Changing a three-helix-sized minibinder against a lancelet C-type lectin-like protein, one residue at a time

The target is a protein from the lancelet Branchiostoma lanceolatum, described as C-type lectin domain family 17, member A-like; the chain used here may be only one domain of it. C-type lectin domains are a widespread protein fold, best known for members that recognize sugars.

Target sequence: MINIGVSVSQCPDQSIAFNHACYEFSTEELEYDDAKQYCEDRSGTLAMPKTAAVDAYIVGILQYYSSGYPHGYWIGVEEGYQKEPTWSDGTPVWSLTGCRYEVFDEGEPYFPGIRTRMPPQCVMIRTYETPTDFVWMTDTCWEAKRFVCQFGE

The binder is a minibinder of 66 residues, a small helical protein that meets the target through two of its helices, called helix 1 and helix 2 below.

Starting binder sequence: MSREELLALKKQMQRDIMVEYKIYKRLKAKSKKGEATPEEEKEKKESKARLNEMMDDLYEVFRQLQ

Predicted structure:
């Protein structure tokens, strides 16, 4: 085992190593909170593509295996304070101090506010309609969707 | 009402809310762009009111399931 940073040689079953982490692309559909719990029960998280390289890897897999899948894939981005997107590890997607990565569709994310009388919104990768660029969009957290887990760093 | 019946009711109410929210979101986006007709502005307000009421009812079901 390599002890410098994340070891990619020890990916769990059904996950694929990339860039110091392992990724699993589900075949089952779950509501957002259940998908998040599924990943966490296995000592992972919903995928947080914090760099263009990670996003390109995930999108590349989805374009090859899941293009046209009509429900999209949950990823680890949630509504945060004041309608901002927040990674599921609690850090902001829109960093105030510089570099940040996101590929939200035009007009996205569309969050109603966490204290409103509106259904909660979570973030997916859109995998349908061709030609598409597989961008991030909100959808209601109660939708059953496939999802991407990440394990390791 | 049994726990099983409450869970089924919750799921049905959630489905109904999701359908209504898609309608509301589309209308709100048009309104924000200045592209909504007067009829669509009326529809947006009515959809929001229905959503608020449906969410209130769902919160009561959540409370009973707790």
């Amino acid at each position: 085992m390599i002890n410098i940073g994340v070891s990619v040689s020890q990916c769990p079953d059904q996950s694929i190593a990339f860039n110091h982490a392992c990724y699993e692309f589900s075949t089952e559909e779950l509501e957002y909170d259940d998908a998040k719990q599924y990943c966490e029960d296995r000592s992972g998280t919903l995928a947080m593509p914090k760099t263009a390289a990670v996003d390109a890897y995930i999108v590349g897999i989805l374009q090859y295996y899941s293009s046209g899948y009509p429900h999209g894939y949950w990823i680890g981005v949630e509504e945060g304070y004041q309608k901002e997107p927040t990674w599921s590890d609690g850090t902001p997607v829109w960093s105030l101090t510089g570099c940040r990565y996101e590929v939200f569709d035009e007009g996205e994310p569309y969050f109603p506010g966490i204290r409103t009388r509106m259904p909660p919104q979570c973030v997916m990768i859109r995998t349908y309609e061709t030609p598409t660029d597989f961008v991030w969009m909100t959808d209601t957290c109660w939708e059953a969707k496939r999802f991407v887990c990440q394990f390791g760093e | 009402m049994s726990r099983e019946e409450l869970l089924a009711l919750k799921k049905q109410m959630q489905r109904d809310i999701m359908v209504e929210y898609k309608i509301y979101k589309r209308l709100k986006a048009k309104s924000k762009k200045g592209e909504a007709t007067p009829e669509e502005e009326k529809e947006k307000k009515e959809s929001k009111a229905r959503l608020n009421e449906m969410m209130d009812d769902l919160y009561e079901v959540f409370r009973q399931l707790q």

All the structures and all the outcomes described here were computed, not measured in a laboratory, so whether any of these designs really binds is unknown.

The site on the target mixes several kinds of surface. Met118, Pro119 and Trp142 offer nonpolar area, and Tyr110 adds an aromatic ring. Glu31, Glu108 and Glu143 carry negative charge, while Arg117 carries positive charge. In the starting model, helix 1 of the binder supplies lysines 11, 22 and 25, which form salt bridges with the target's Glu31, Glu143 and Glu108 respectively. Between them, the binder's Ile17, Met18 and Tyr21 cover nonpolar target surface. Helix 2 adds Leu51, Met55 and Leu58, along with Asp56, which forms a salt bridge with the target's Arg117. Each design below made one swap in the best design so far, called the incumbent, and was compared with it. The starting binder was the first incumbent.

The first design made the swap methionine 18 to histidine, in helix 1. It was strongly disfavored by the calculation, and the incumbent stayed. Methionine 18 had rested against the target's Thr140, Trp142 and Glu143. With histidine there, the model gave no placement of the binder that could be trusted, so its new contacts cannot be read. A likely reason is that histidine is more polar than methionine and suits the neighborhood of Trp142 less well.

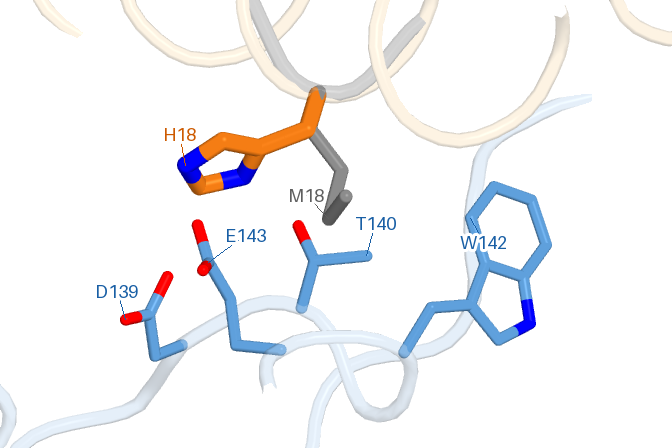
Methionine 18 to histidine, with the old side chain in gray, the new one in orange and the target's Thr140, Trp142 and Glu143 among the residues in blue; the new design is laid onto the earlier pose. In every panel, a dashed line is a polar contact in that particular model; only those that persist from model to model count as bonds in the text.

The next design turned to helix 2 with leucine 51 to threonine. The calculation was indifferent, ranking it level with the incumbent, which was kept. Both side chains touched the target's Met118, and the binder's Lys48 also came to rest against that methionine. Threonine is smaller and more polar than leucine, so this position seems to tolerate some loss of nonpolar bulk.

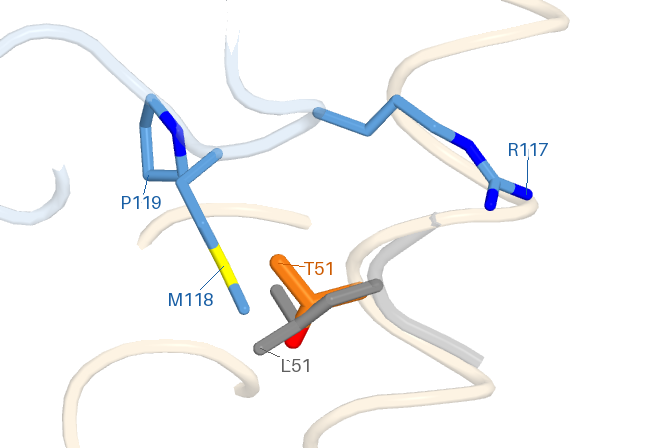
Leucine 51 to threonine, shown with the target's Arg117, Met118 and Pro119.

Methionine 55 to valine followed, also in helix 2. This swap was disfavored by a wide margin, and the incumbent was unchanged. Methionine 55 had reached the target's Arg117, Met118, Pro119 and Trp142; valine kept only Pro119 and Trp142. Valine is shorter, which may explain the smaller reach, but the whole binder also sat differently in the new model, so the loss cannot be pinned on that side chain alone.

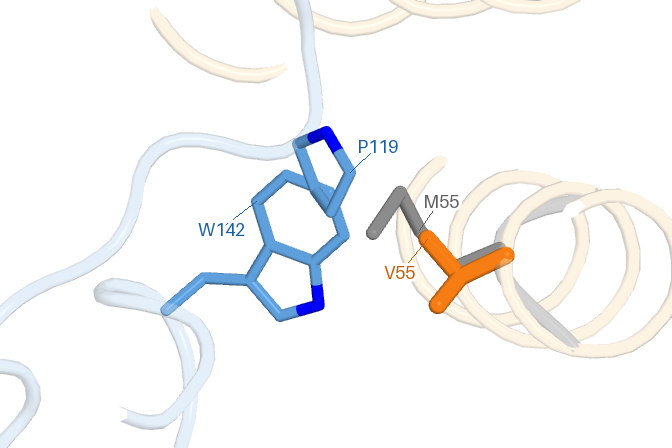
Methionine 55 to valine, near the target's Pro119 and Trp142, with the old binder laid onto the new pose.

Another helix 2 design carried glutamate 53 to tyrosine. It came out neither favored nor disfavored by the calculation, and the incumbent stayed in place. Glutamate 53 had no lasting contact with the target, and neither did the tyrosine. A side chain that does not meet the target has little direct means of changing the interface, which fits the flat result.

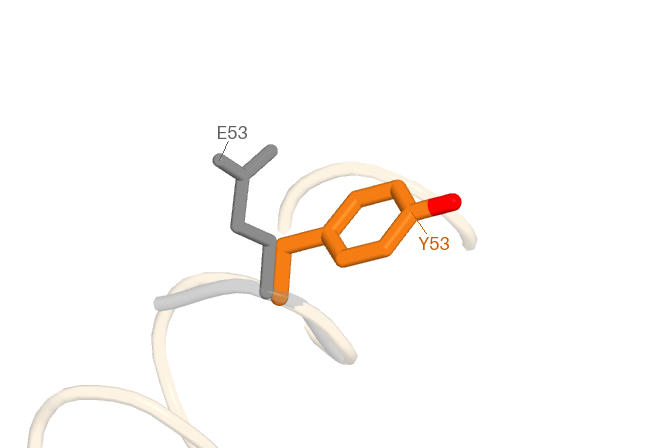
Glutamate 53 to tyrosine, at a position with no target residue close enough to be drawn.

Back in helix 1, isoleucine 17 was swapped to methionine. The calculation disfavored the result, so the incumbent was retained. At the position itself nothing obvious changed: both side chains lay against the target's Pro119 and Trp142. Elsewhere, the binder's Lys25 lost its salt bridge with Glu108 and its contact with Tyr110, Met55 lost Met118, and Leu51 gained Pro119. These contacts do not show clearly why the swap cost anything.

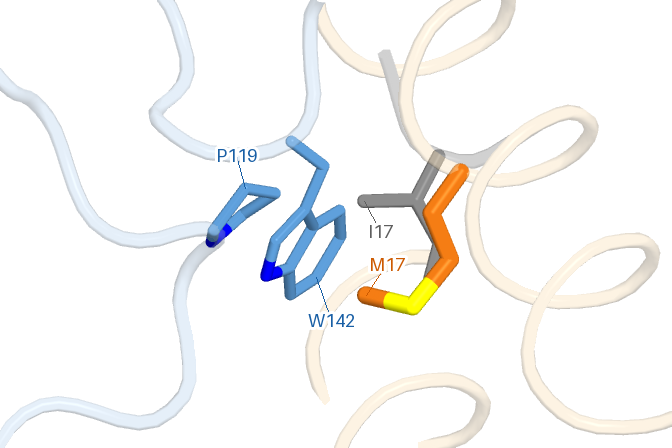
Isoleucine 17 to methionine, beside the target's Pro119 and Trp142.

The swap tyrosine 21 to tryptophan came next, in the middle of the helix 1 contact surface. As far as the calculation could tell, it was a tie, and the incumbent was not replaced. Tyrosine 21 had covered the target's Met118, Pro119 and Gln121. Tryptophan kept all three, added Tyr110 and Pro112, and formed a hydrogen bond with Gln121. The larger ring was evidently accommodated in the model, yet the extra contacts brought no predicted gain, and they do not say why.

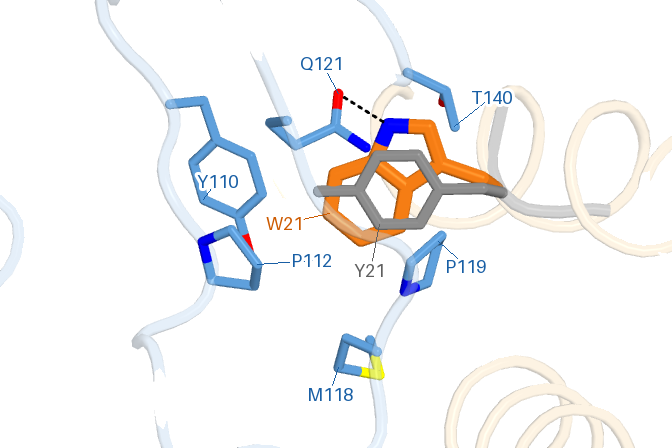
Tyrosine 21 to tryptophan, with the target's Tyr110, Pro112, Met118, Pro119 and Gln121 among the residues drawn.

Leucine 58 to lysine tested the far end of the helix 2 contact surface. Here the calculation's verdict was strongly unfavorable, and the incumbent held. Leucine 58 had nestled against the target's Trp142. The lysine design gave no dependable pose, so there are no new contacts to compare. The probable difficulty is the positive charge, which replaces a nonpolar side chain beside a large, mostly nonpolar ring.

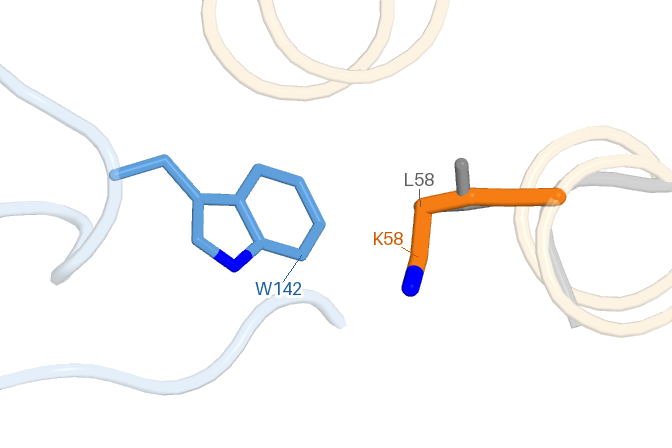
Leucine 58 to lysine, near the target's Trp142, with the new design laid onto the earlier pose.

Asparagine 52 to valine, again in helix 2, was disfavored by the calculation, and the incumbent went forward unchanged. Asparagine had lain against the target's Arg117, and valine did the same. Away from the swap, the binder's Lys25 lost its salt bridge with Glu108. One modest inference is that a polar side chain is better company for a charged arginine than a nonpolar one, though the contacts at this position do not prove it.

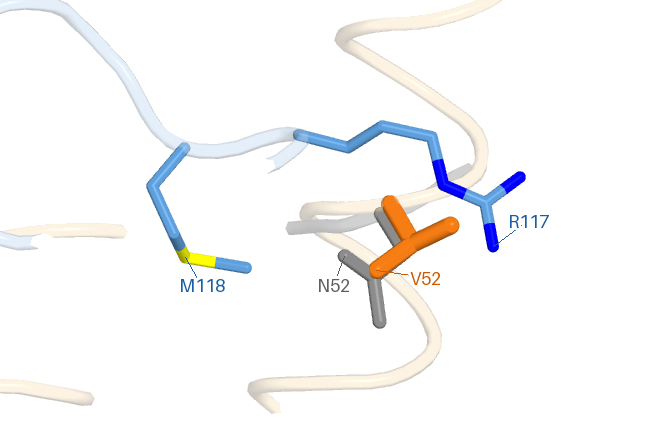
Asparagine 52 to valine, near the target's Arg117 and Met118.

A design with lysine 25 to leucine changed a busy position in helix 1. It was heavily disfavored, leaving the incumbent as it was. Lysine 25 had formed a salt bridge with the target's Glu108, a hydrogen bond with Thr138 and a contact with Tyr110. Leucine cannot form the first two, but the model offered no reliable pose, so what replaced them is unknown. The lost charge is a tempting explanation, and one swap alone cannot confirm it.

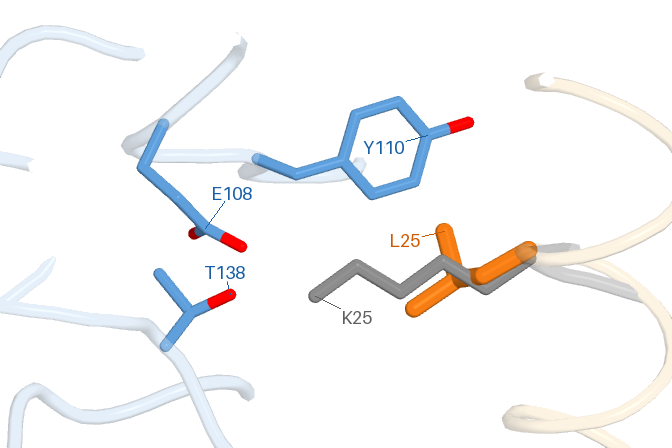
Lysine 25 to leucine, near the target's Glu108, Tyr110 and Thr138, with the new design laid onto the earlier pose.

Leucine 51 was revisited, this time with a swap to phenylalanine. The calculation came down hard against it, and the incumbent remained. The leucine's contact with the target's Met118 could not be compared with anything, because the phenylalanine design lacked a trustworthy pose. Since the smaller threonine had been tolerated here, the likeliest problem is size: a bulky ring may not fit.

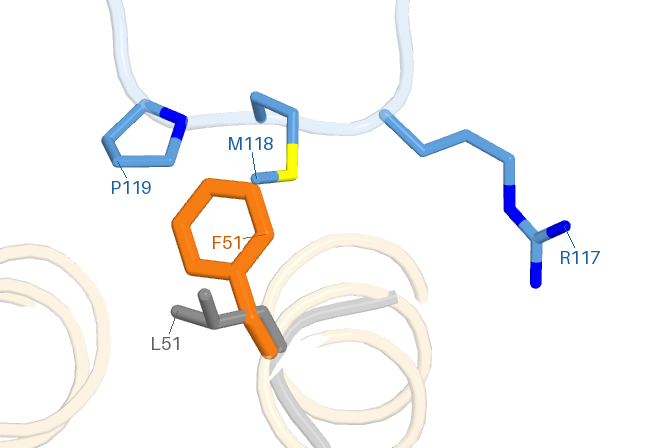
Leucine 51 to phenylalanine, near the target's Arg117, Met118 and Pro119, with the new design laid onto the earlier pose.

Tyrosine 24 to alanine trimmed a side chain in helix 1. The trimmed design was disfavored, though not drastically, and the incumbent carried on. Tyrosine 24 had covered the target's Met118; alanine made no lasting contact with the target. Alanine is simply too small to replace the tyrosine's ring, and the lost contact is a reasonable explanation for the result.

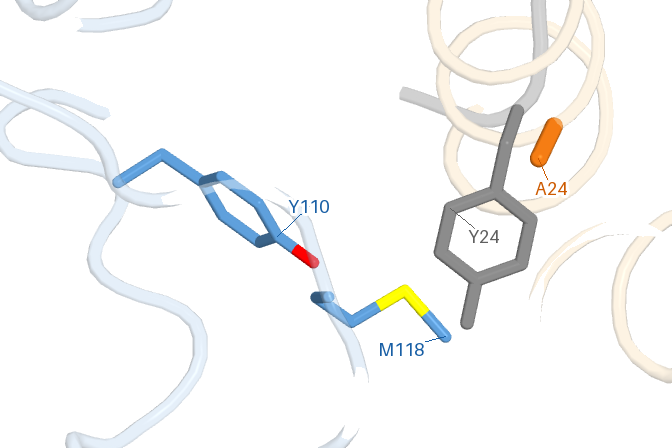
Tyrosine 24 to alanine, near the target's Tyr110 and Met118.

Near the start of the helix 1 contact surface, glutamine 14 was swapped to tyrosine. It was disfavored by a large margin, and the incumbent stood. Glutamine 14 had rested on the target's Trp142, where another aromatic ring might look like a natural partner. The model, however, could not place this design with any assurance. Tyrosine's greater bulk may be the trouble, but no contacts are available to test that idea.

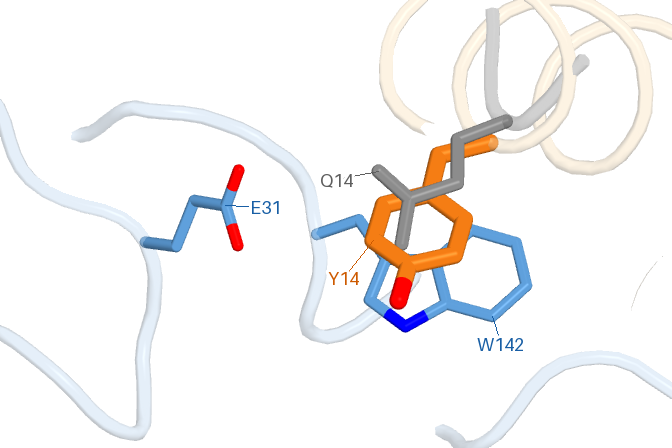
Glutamine 14 to tyrosine, near the target's Glu31 and Trp142, with the new design laid onto the earlier pose.

Lysine 22 to phenylalanine removed a charge from helix 1. The calculation strongly disfavored it, and the incumbent was kept. Lysine 22 had formed a salt bridge with the target's Glu143, while phenylalanine found no lasting contact at all. The binder's Lys25 also lost its salt bridge with Glu108. Phenylalanine has no charge to offer an acidic partner, which probably accounts for at least part of the penalty.

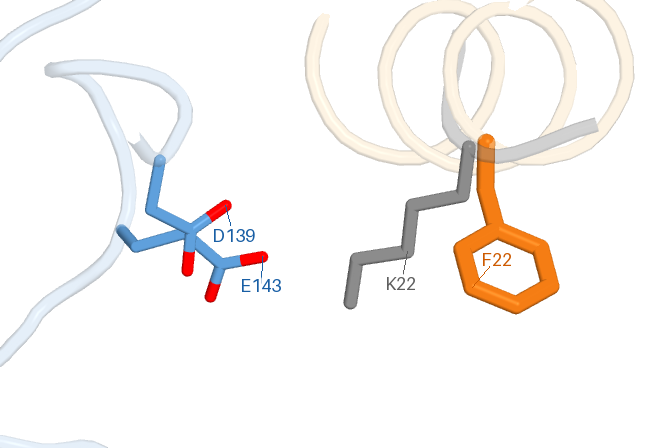
Lysine 22 to phenylalanine, near the target's Asp139 and Glu143.

Position 25 returned with lysine 25 to valine. This one ranked about level with the incumbent, so nothing was carried forward. Valine gave up the salt bridge with the target's Glu108 and the hydrogen bond with Thr138, but kept contact with Tyr110, and the binder's Lys48 gained Met118. Losing the charge therefore need not be costly, and it cannot by itself explain the poor showing of leucine. The contacts leave the difference between these two nonpolar side chains unexplained.

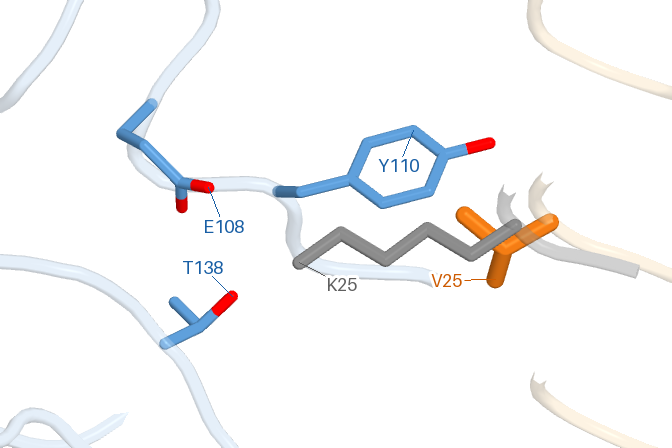
Lysine 25 to valine, near the target's Glu108, Tyr110 and Thr138.

Lysine 28 to glutamate reversed a charge further along helix 1. It was strongly disfavored by the calculation, and the incumbent did not change. Lysine 28 had both touched the target's Tyr110 and formed a hydrogen bond with it. No convincing pose emerged for the glutamate design. Because this side of the target includes the acidic Glu106 and Glu108, repulsion between like charges is a plausible cause.

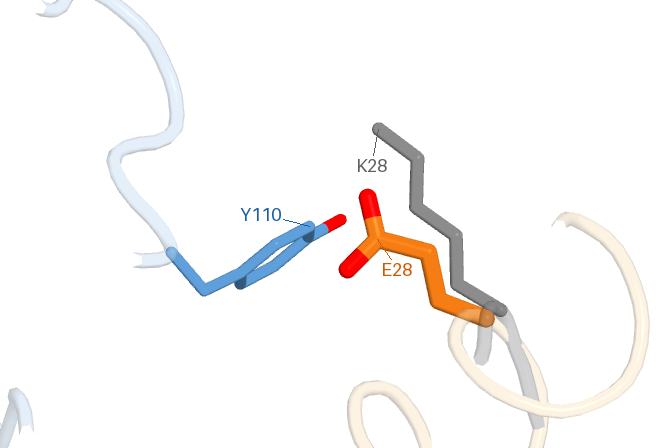
Lysine 28 to glutamate, near the target's Tyr110, with the new design laid onto the earlier pose.

The same position was then swapped from lysine 28 to phenylalanine. The calculation favored this design, and it became the new incumbent. Phenylalanine lost the hydrogen bond with the target's Tyr110 but kept contact with that residue. The likely benefit is that one aromatic ring now meets another, which seems to be worth more here than lysine's hydrogen bond. Every later design carried phenylalanine 28.

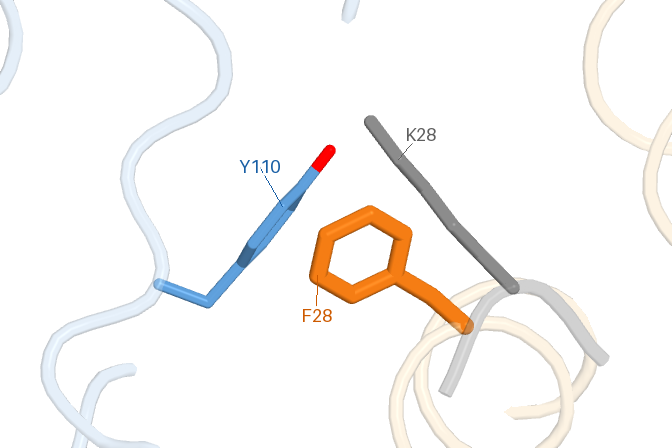
Lysine 28 to phenylalanine, near the target's Tyr110.

On this new background, leucine 58 was swapped to arginine. The design was disfavored by a wide margin, so the incumbent with phenylalanine 28 remained. Arginine still touched the target's Trp142, as leucine had, but the binder's Lys25 lost its salt bridge with Glu108 and its hydrogen bond with Thr138. As with lysine at this position, the likely fault is a charged side chain where a nonpolar one had been; contact with the tryptophan was not enough to make up for it.

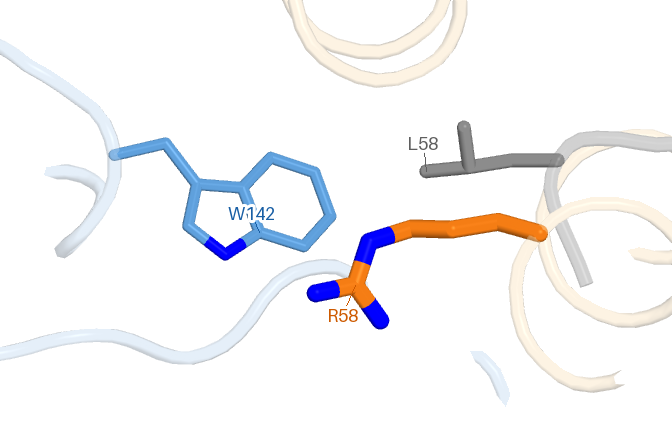
Leucine 58 to arginine, near the target's Trp142.

Tyrosine 21 to leucine gave a second reading of that position. The calculation disfavored it strongly, and the incumbent was retained. Tyrosine had covered the target's Met118, Pro119 and Gln121, whereas leucine held only Pro119. Around it, the binder's lysines 22 and 25 lost their salt bridges with Glu143 and Glu108, while Lys25 gained a hydrogen bond with Gln121 and Lys33 a salt bridge with Glu106. Since tryptophan had been tolerated here, a large aromatic side chain appears to matter.

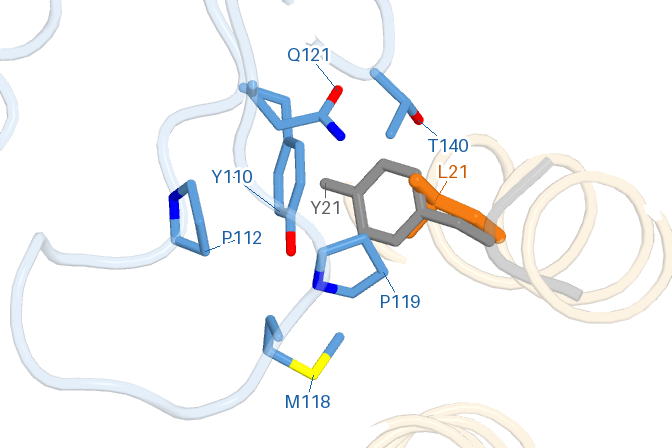
Tyrosine 21 to leucine, with the target's Tyr110, Met118, Pro119 and Gln121 among the residues drawn.

Next to phenylalanine 28, the swap alanine 29 to phenylalanine was made. It was favored by the calculation and replaced the incumbent. Alanine 29 had no lasting contact with the target, but phenylalanine rested against Gly107, Glu108 and Tyr110. The binder's Tyr24 also gained a hydrogen bond with Tyr110. The larger nonpolar ring probably helps by covering target surface that alanine was too small to reach.

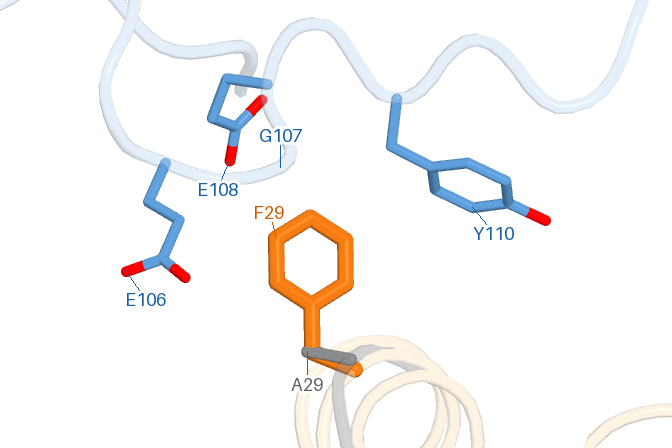
Alanine 29 to phenylalanine, near the target's Glu106, Gly107, Glu108 and Tyr110.

That design is the best overall. It differs from the starting binder by phenylalanine 28 and phenylalanine 29, and the calculation strongly favored it over the start. Its model is a confident one and keeps the starting contacts on both helices, apart from lysine 28's hydrogen bond. Phenylalanine 29 was tried only with phenylalanine 28 already present, so its effect alone is unknown.

Final binder sequence: MSREELLALKKQMQRDIMVEYKIYKRLFFKSKKGEATPEEEKEKKESKARLNEMMDDLYEVFRQLQ

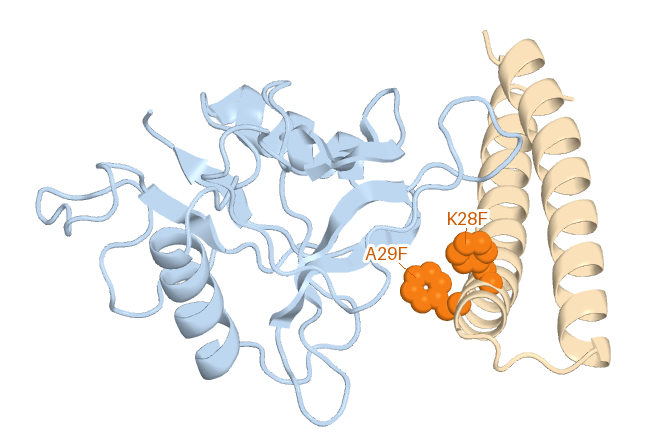
The whole final complex, with the target in pale blue, the binder in pale orange and the side chains that differ from the start shown as orange spheres.

What does this target want from a binder? The predictions favor aromatic side chains at binder positions 28 and 29, gathered around the target's Tyr110. At 28, phenylalanine was preferred to lysine, and glutamate was strongly disfavored. Position 21 also appears to need a large aromatic side chain, since tryptophan matched tyrosine and leucine did not. Tyrosine 24 is worth keeping over alanine.

Around the target's Trp142, the predictions favor keeping methionine 18, methionine 55 and leucine 58. Both positively charged swaps at 58 fared badly, as did histidine at 18 and the shorter valine at 55. Isoleucine 17 was preferred to methionine, and glutamine 14 to the bulkier tyrosine. At position 51, facing Met118, leucine and threonine were equally acceptable, but phenylalanine was not.

Charge needs more careful reading. Lysine 22, which pairs with the target's Glu143, is predicted to be worth keeping over phenylalanine. Lysine 25 is less clear, because valine matched it and leucine did not, so its salt bridge is not a dependable guide to the outcome. Lysine 11 and aspartate 56 form salt bridges with Glu31 and Arg117 in the models, but neither was varied, so their importance is untested. Asparagine 52, beside Arg117, was preferred to valine, while position 53 lies outside the interface and offered no gain.

In short, the calculations favor adding aromatic surface near Tyr110 while leaving the nonpolar contacts around Trp142 intact. They advise against placing charge at position 58, negative charge at 28, or extra bulk at 14 and 51. They also show that more contacts do not guarantee a better prediction, as tryptophan 21 made plain.